Interviewer: The target is an Imm33-like domain-containing protein: MNINEIQANICLKFGSDLCEIDPNGKIGIALASLNLSPIYGVRVKPENGTEGWYIWAGERSDEHDFFQPVHAAHIIDLLPEAAPYLALEPGYKFIIDRDGYEDVWRDEEGGVLSNNKDLN

The starting binder is this nanobody: QVQLQESGGGLVAAGGSLRLSCAASGNVSSIIAMGWYRQAPGKERELVASIFRAGRTNYADSVKGRFTISRDNAKNTVYLAMASLKPEDTAVYYCAAAPELRSYGFVLRESEYDYWGQGTQVTVSS

Co-folded model of the target and the binder:
Amino acid sequence: MNINEIQANICLKFGSDLCEIDPNGKIGIALASLNLSPIYGVRVKPENGTEGWYIWAGERSDEHDFFQPVHAAHIIDLLPEAAPYLALEPGYKFIIDRDGYEDVWRDEEGGVLSNNKDLN
Amino acid sequence: QVQLQESGGGLVAAGGSLRLSCAASGNVSSIIAMGWYRQAPGKERELVASIFRAGRTNYADSVKGRFTISRDNAKNTVYLAMASLKPEDTAVYYCAAAPELRSYGFVLRESEYDYWGQGTQVTVSS
């Protein structure tokens, strides 16, 4: 099953419209901690060349350089566990791990991720 | 905003059992984890057990095998089943809820719980 089919199935499972990312679009990812658990994702409204995703593992930080801009095409190699969720529409959040934990929900107030920096 | 109401505390003989309940109301869809803390007189408050919305649980070493945390998502209620109670389990038990996980893995720091109940007394007589 290719990643597009996997992403569509996740969207169907959690009641999301299918909002595919542009592989050349940017996402915010906390590169230093990707081997930690759990893995968190939040999608806000895409702006300024971003796809709206912020992804981290373990402890989140408000430091300016915590999230690094990465082209979305690289997620398959950097953090394959997160790739199935990347077509969830803005407003969605997830908590997953490598042992089968999966909690996916949408933000009733729209996908605002406070304290995050611009990825440009 | 989330409100938490504990119930089920009381006096019980050593070796006995109790079941605590914590009903959550308000903006409960934002709650990703709930837990039980306890504080005995003269001691610091300590984690007893926690449960994440999708089912992952954690226990303090002192209660493993005796206490069970569970969650009824339809009722927005978390339970603590306490068995083989000992006098050292005597404490005020607090329910707590965390709206988002941003750090600390599946074991949350006490400061990650934004909402707290008023507490329910558990007294285990020898």
């Amino acid at each position: 099953m290719n990643i597009n089919e996997i992403q569509a199935n996740i969207c169907l499972k959690f009641g999301s419209d299918l909002c595919e990312i542009d592989p050349n679009g940017k996402i915010g990812i906390a590169l230093a901690s990707l081997n930690l658990s759990p893995i968190y994702g939040v999608r806000v409204k895409p702006e300024n060349g971003t796809e709206g995703w912020y992804i981290w593992a373990g402890e989140r930080s408000d430091e300016h350089d915590f999230f690094q801009p990465v082209h979305a095409a690289h997620i398959i190699d950097l953090l394959p566990e997160a790739a199935p969720y990347l077509a969830l529409e803005p407003g969605y959040k997830f908590i997953i791990d490598r042992d089968g934990y999966e909690d996916v929900w949408r933000d009733e107030e729209g996908g605002v991720l406070s304290n995050n920096k611009d990825l440009n | 905003q989330v409100q938490l109401q504990e119930s089920g505390g009381g006096l019980v003989a050593a070796g006995g059992s109790l079941r605590l309940s914590c009903a959550a109301s308000g903006n409960v869809s934002s709650i990703i984890a709930m837990g039980w803390y306890r504080q005995a007189p003269g001691k610091e408050r300590e984690l007893v057990a926690s449960i994440f919305r999708a089912g992952r649980t954690n226990y303090a070493d002192s209660v493993k095998g005796r206490f069970t945390i569970s969650r009824d998502n339809a009722k927005n209620t978390v339970y603590l089943a306490m068995a083989s109670l000992k006098p050292e389990d005597t404490a005020v038990y607090y329910c707590a809820a965390a709206p988002e996980l941003r750090s600390y893995g599946f074991v949350l720091r006490e400061s990650e719980y934004d909402y707290w109940g008023q507490g329910t007394q558990v007294t285990v007589s020898s």

Designer: Every structure and binding outcome here is a computer prediction, not a measurement.

Interviewer: Phe52Val+Arg56Tyr in the binder: keep or toss?

Designer: Toss; predicted binding worsens greatly. In the starting design, both CDR2 residues rest against target Tyr101, and Arg56 forms a salt bridge with target Asp97. The variant has no reliable placement. Losing a ring at 52 or a positive charge at 56 could each be responsible.

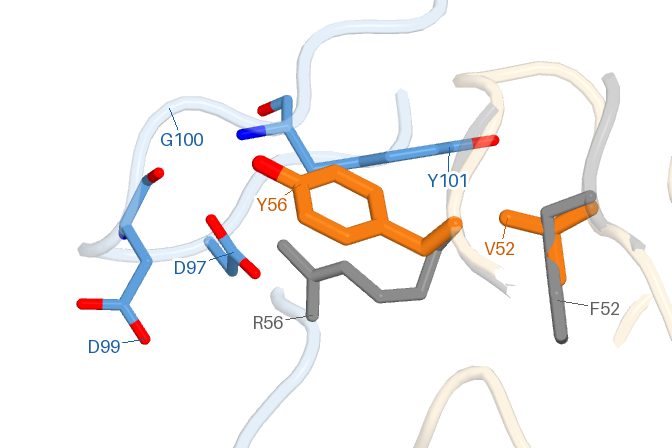
Phe52Val+Arg56Tyr laid onto the earlier pose, with old side chains gray, new ones orange, and target Asp97, Asp99, Gly100 and Tyr101 blue. Dashes in these pictures mark polar contacts in a single prediction; the text follows the consensus of the predictions, so the two can differ.

Interviewer: Is Ala54Asn+Arg102Thr better or worse at binding than the starting design?

Designer: Far worse, the model predicts. Ala54 in CDR2 sits against target Tyr101 and Asp103, with a backbone hydrogen bond to the tyrosine, while Arg102 in CDR3 lies along target Arg60. The new complex is too uncertain to show which swap does the damage, and neither stays.

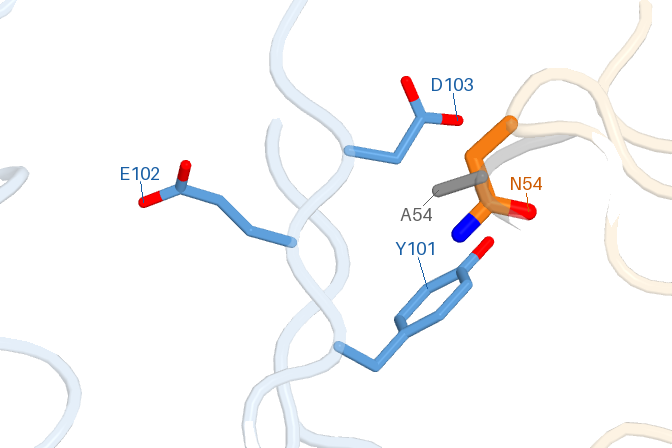
Ala54Asn beside target Tyr101, Glu102 and Asp103.

Interviewer: Suppose Ile32Val+Arg102Gly goes in. What happens to binding?

Designer: Predicted binding decreases, so the starting design stands. In CDR1, valine still meets target Ile95 and Trp105, as isoleucine does. Glycine at 102 removes a positive charge near target Arg60, but only grazes that residue and target Trp56. Lost packing at either position, or a floppier loop, may outweigh any relief from repulsion.

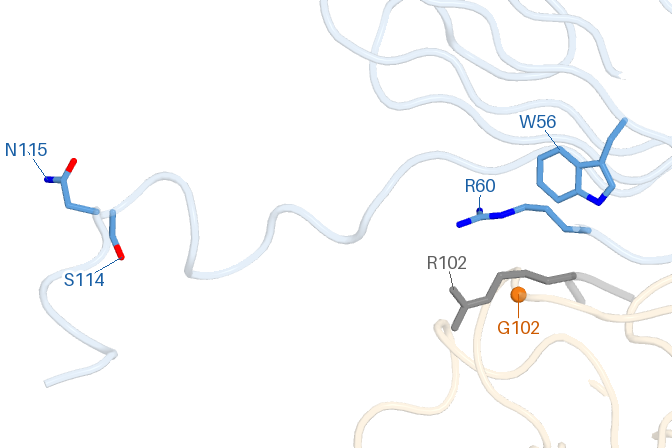
Arg102Gly with target Trp56, Arg60, Ser114 and Asn115.

Interviewer: Does Pro99Ala+Tyr104Arg gain or lose affinity?

Designer: It gains predicted affinity, and both CDR3 swaps carry forward in the best design so far. Tyr104 only brushes target Gly58, whereas arginine settles against target Leu36 and Gly58. Binder Ser29 also gains a backbone hydrogen bond to target Trp105. Position 99 makes no lasting contact either way, but removing proline could let the loop adjust, so either swap may contribute.

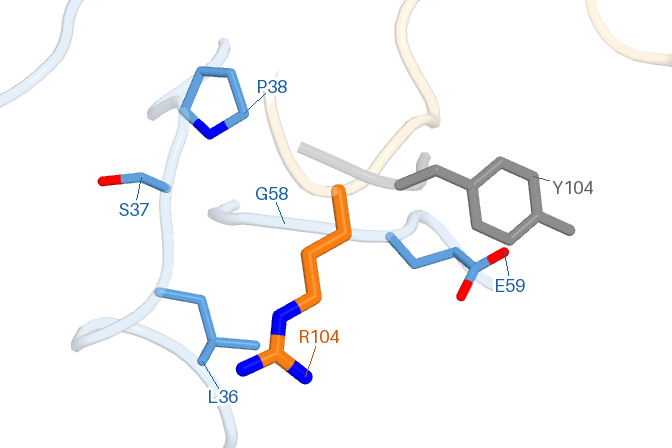
Tyr104Arg with target Leu36, Ser37, Pro38, Gly58 and Glu59.

Interviewer: Describe how Arg53Met binds compared with that new best design.

Designer: Much more weakly, by prediction. Arg53 in CDR2 lies against target Asp103 and Trp105 and forms a salt bridge with the aspartate. Methionine is also long and flexible, but uncharged, and the variant finds no convincing fit. That suggests the charge pairing matters.

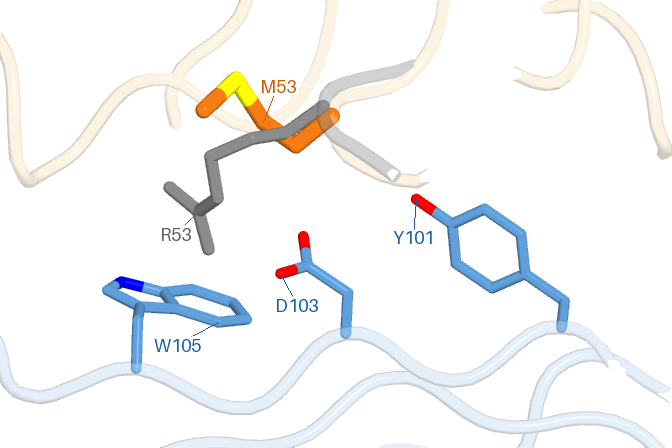
Arg53Met laid onto the earlier pose, with target Tyr101, Asp103 and Trp105.

Interviewer: Leu101Trp: keep or toss?

Designer: Toss; modelled binding worsens. Binder Leu101, in CDR3, nestles among target Tyr40, Trp56, Ile95 and Trp105, with a backbone hydrogen bond to Trp56. Tryptophan reaches target Pro38 and hydrogen-bonds to Tyr40, but loses both target tryptophans. Binder Arg102 also stops leaning on target Arg60. The bulky double ring seems unable to sit where leucine does.

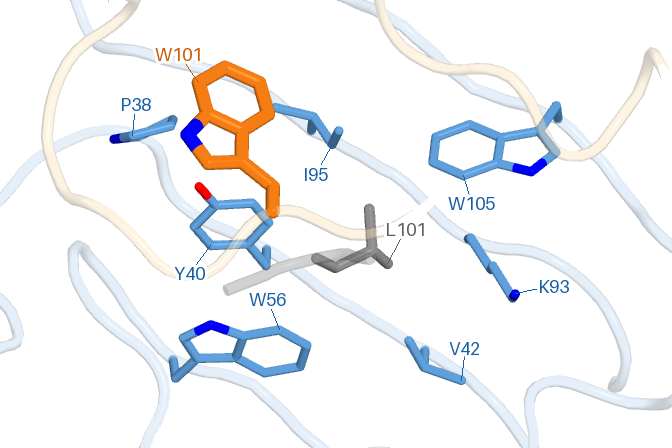
Leu101Trp among target Pro38, Tyr40, Trp56, Ile95 and Trp105.

Interviewer: Is Phe106Ile better or worse than the best design so far?

Designer: Far worse in predicted binding. Phe106 in CDR3 covers target Pro38, Asp97 and Tyr101, and isoleucine no longer reaches the aspartate. Binder Ser29, Arg102 and Arg104 lose contacts too, although Arg56 gains a hydrogen bond to the backbone of target Asp99. Being hydrophobic apparently isn't enough here; the flat ring may steady the wider interface.

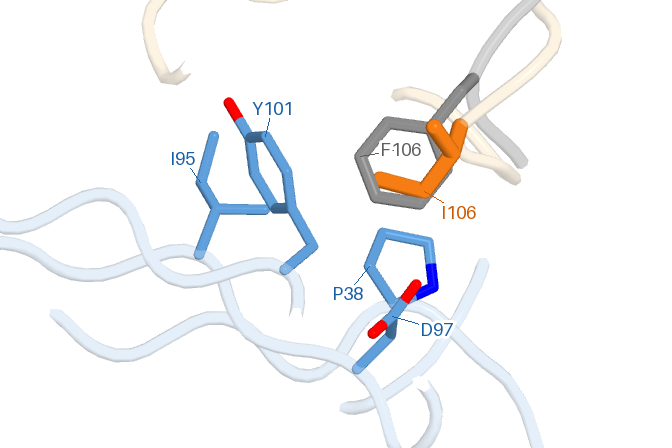
Phe106Ile with target Pro38, Ile95, Asp97 and Tyr101.

Interviewer: What happens to binding with Arg56Ile+Leu101Ala?

Designer: It is expected to fall sharply. Isoleucine cannot make Arg56's salt bridge to target Asp97, and alanine is probably too short to fill leucine's place among the target's aromatic rings. Either loss could matter, but there is no dependable structure to inspect.

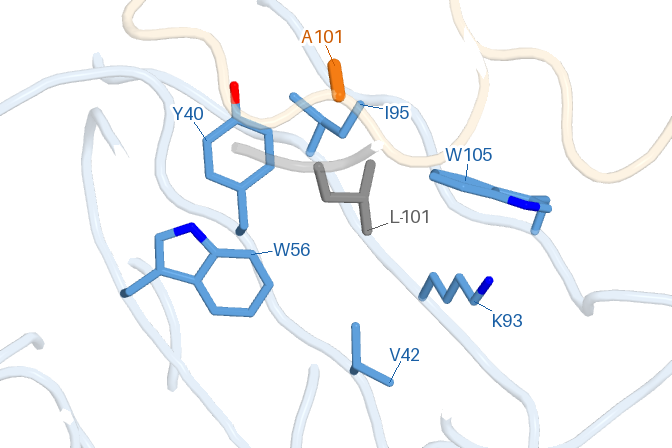
Leu101Ala laid onto the earlier pose, with target Tyr40, Trp56, Ile95 and Trp105.

Interviewer: Explain whether Phe52Leu+Leu101Arg gains or loses affinity.

Designer: It loses a great deal of predicted affinity, and its position on the target is unresolved. One swap removes the ring that meets target Tyr101; the other puts a charge where leucine has largely hydrophobic neighbours. Burying a charge is usually costly, though this design cannot separate the two effects.

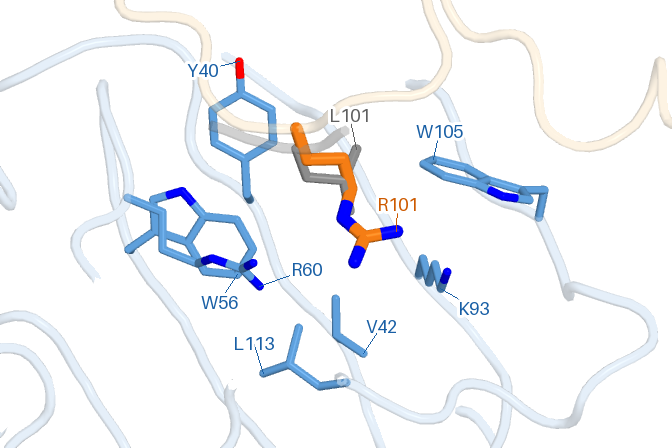
Leu101Arg with target Tyr40, Val42, Trp56, Lys93 and Trp105.

Interviewer: How does Leu101Phe+Arg104His bind compared with the best design so far?

Designer: Much more weakly in the model. Phenylalanine keeps the backbone bond to target Trp56 and trades target Ile95 for Val42, Lys93 and Val112. Histidine gives up target Leu36 and Gly58 and merely skims Ser37, while binder Arg102 loses a backbone hydrogen bond with target Arg60. Those losses along CDR3 may outweigh the ring's new contacts.

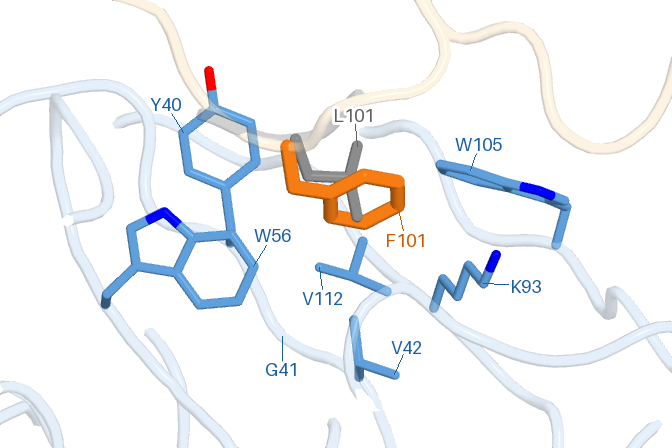
Leu101Phe among target Tyr40, Val42, Trp56, Lys93, Trp105 and Val112.

Interviewer: Leu101Met: keep or toss?

Designer: Keep; predicted binding improves, making this the best design so far. Methionine retains target Tyr40, Trp56 and Trp105, along with the backbone bond, and exchanges target Ile95 for Val42 and Lys93. Phenylalanine reaches those residues too, so reach alone is an unlikely explanation. A slender, flexible chain may fill the pocket without disturbing the rest of the loop.

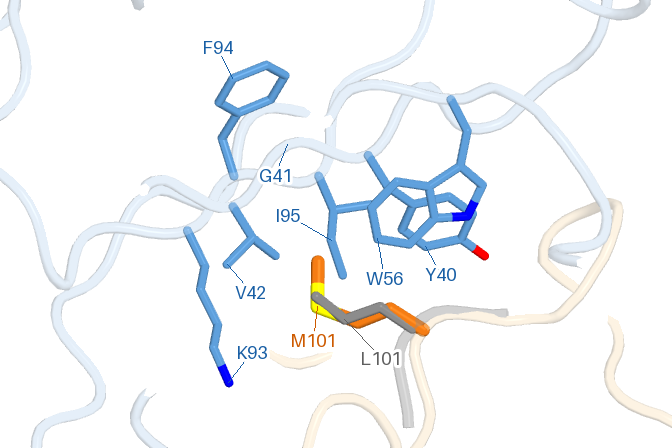
Leu101Met among target Tyr40, Val42, Trp56, Lys93 and Ile95.

Interviewer: Is Arg104Tyr+Phe106Pro better or worse than that?

Designer: Far worse by prediction, with no trustworthy bound arrangement. It replaces the arginine touching target Leu36 and Gly58 and the ring spanning target Pro38, Asp97 and Tyr101. Since the starting design accommodates Tyr104, the likelier culprit is proline, which also constrains the backbone, but that swap isn't isolated.

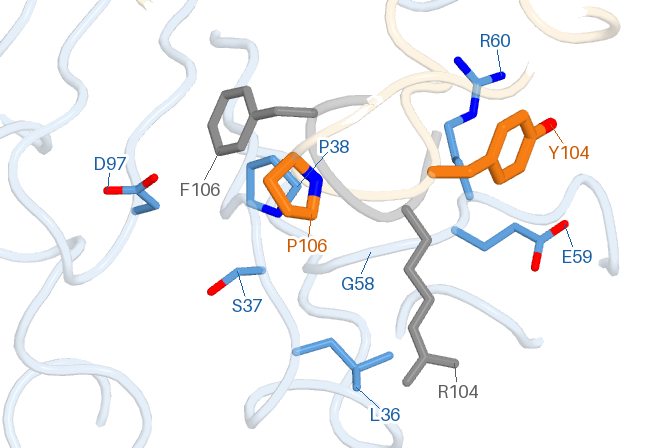
Arg104Tyr+Phe106Pro with target Leu36, Pro38, Gly58 and Asp97.

Interviewer: Suppose Phe52Leu+Arg104Pro goes in. What happens?

Designer: Computed binding drops steeply. Leu52 still touches target Tyr101, and Pro104 meets target Gly58 and Glu59 but leaves Leu36. Binder Met101 picks up target Ile95 while losing Val42 and the backbone bond to Trp56, and binder Ser29 loses its hydrogen bond. Proline may reshape CDR3, though the missing ring at 52 could also contribute.

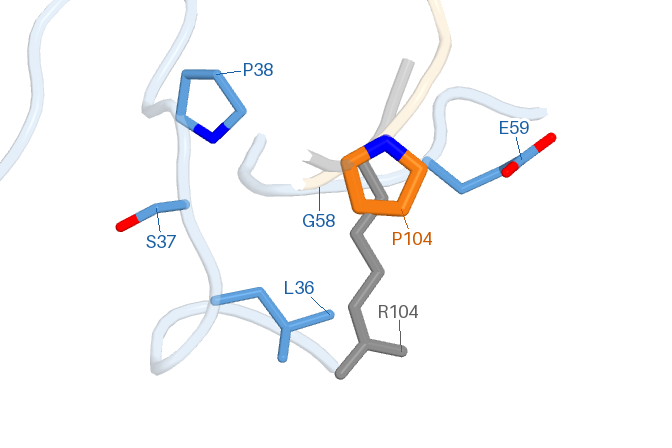
Arg104Pro with target Leu36, Ser37, Pro38, Gly58 and Glu59.

Interviewer: Does Arg53Ile+Arg102Lys gain or lose affinity?

Designer: It loses predicted affinity heavily, and no clear complex emerges. In the best design so far, Arg53 pairs with target Asp103, and Arg102 with target Asp62. Lysine preserves the charge at 102, but isoleucine removes it at 53. That echoes Arg53Met, without ruling out a cost from lysine.

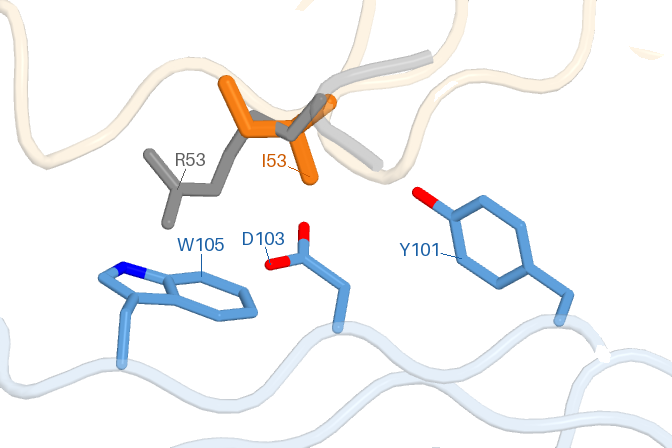
Arg53Ile laid onto the earlier pose, with target Tyr101, Asp103 and Trp105.

Interviewer: Describe how Ala54Ile binds.

Designer: Much more weakly than the best design so far, the model predicts. Isoleucine keeps touching target Tyr101 and Asp103 and adds Glu102, and binder Phe106 gains target Ile95. However, alanine's backbone hydrogen bond to target Tyr101 is gone. A branched side chain may hold the backbone away from the target, a cost that extra contact doesn't repay.

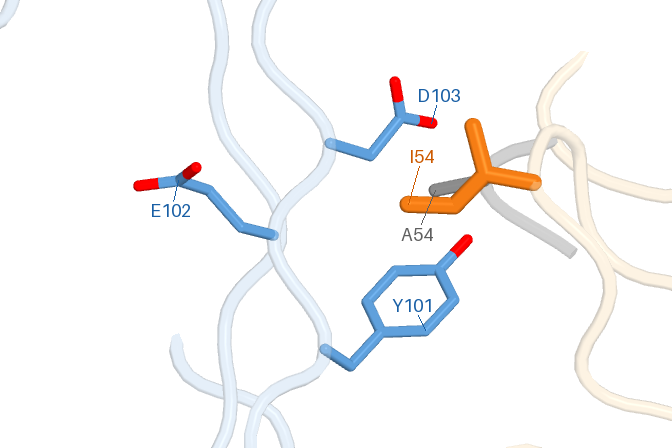
Ala54Ile beside target Tyr101, Glu102 and Asp103.

Interviewer: Phe52Tyr: keep or toss?

Designer: Either; predicted binding is about the same, so Phe52 stays. Both rings rest on target Tyr101, and the added hydroxyl finds no new partner on the target. The ring itself appears to do the work.

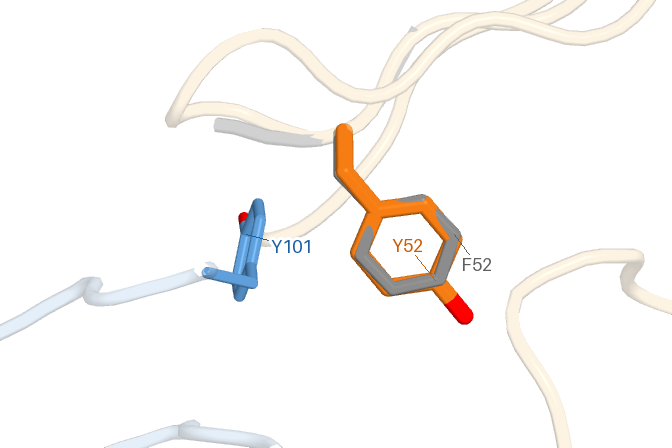
Phe52Tyr beside target Tyr101.

Interviewer: Is Phe52Trp+Arg102Ser better or worse than the best design so far?

Designer: Better in predicted binding, and both swaps stay. Tryptophan keeps target Tyr101 and extends to Pro38 and Ile95. Serine gives up the salt bridge to target Asp62 but removes the like charge beside target Arg60, hydrogen-bonding to that residue's backbone and touching target Glu59.

Nearby, binder Ser103 gains a backbone bond with target Gly58 and now bonds to target Tyr40 through its side chain instead of its backbone, while binder Arg104 reaches target Glu59. Binder Ser29 loses its hydrogen bond, and binder Glu100 its salt bridge with target Arg60. The broader ring, a better-seated CDR3, or both could explain the gain.

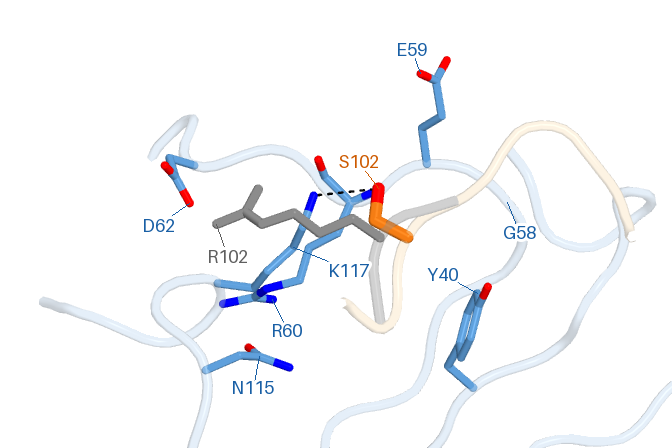
Arg102Ser with target Tyr40, Gly58, Glu59, Arg60 and Asp62.

Interviewer: Which design is best overall?

Designer: That one, carrying Phe52Trp+Pro99Ala+Leu101Met+Arg102Ser+Tyr104Arg. It is predicted to bind far better than the start, and its modelled interface is confident.

Its sequence is: QVQLQESGGGLVAAGGSLRLSCAASGNVSSIIAMGWYRQAPGKERELVASIWRAGRTNYADSVKGRFTISRDNAKNTVYLAMASLKPEDTAVYYCAAAAEMSSRGFVLRESEYDYWGQGTQVTVSS

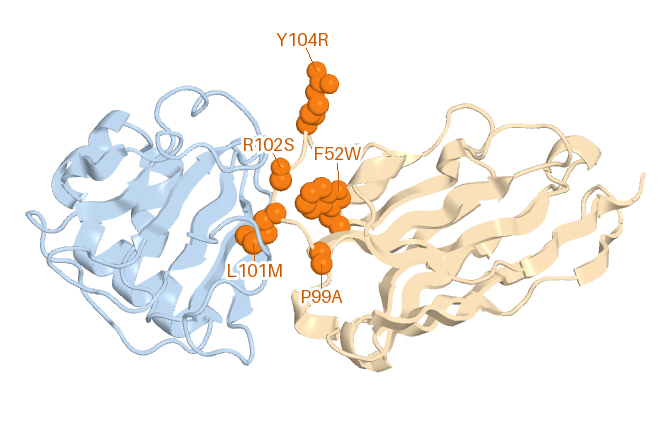
The final complex, with the target pale blue, the binder pale orange, and side chains that differ from the start as orange spheres.

Interviewer: What does this target want from a binder?

Designer: The predictions favor hydrophobic packing flanked by matched charges, mostly from CDR2 and CDR3, with Ile32 of CDR1 against target Ile95 and Trp105. In CDR2, they favor an aromatic ring at 52 against target Tyr101, a small residue at 54, and arginines at 53 and 56 for target Asp103 and Asp97. The evidence is firmer for 53, since 56 never changes alone.

In CDR3, they favor flexible, hydrophobic methionine at 101 among target Tyr40, Trp56 and Trp105, and phenylalanine at 106 over target Pro38, Asp97 and Tyr101. Between them, serines at 102 and 103 hydrogen-bond to the target loop from Gly58 to Arg60, and binder Arg104 and Arg109 pair with target Glu59. Trp52, Ala99, Ser102 and Arg104 enter the binder in paired swaps, so their individual worth is uncertain.

The predictions argue against removing the charge at binder position 53, enlarging 54, putting tryptophan at 101 or giving up the ring at 106. More tentatively, they disfavor aliphatic residues at 52, a tiny or charged residue at 101, and proline at 104 or 106.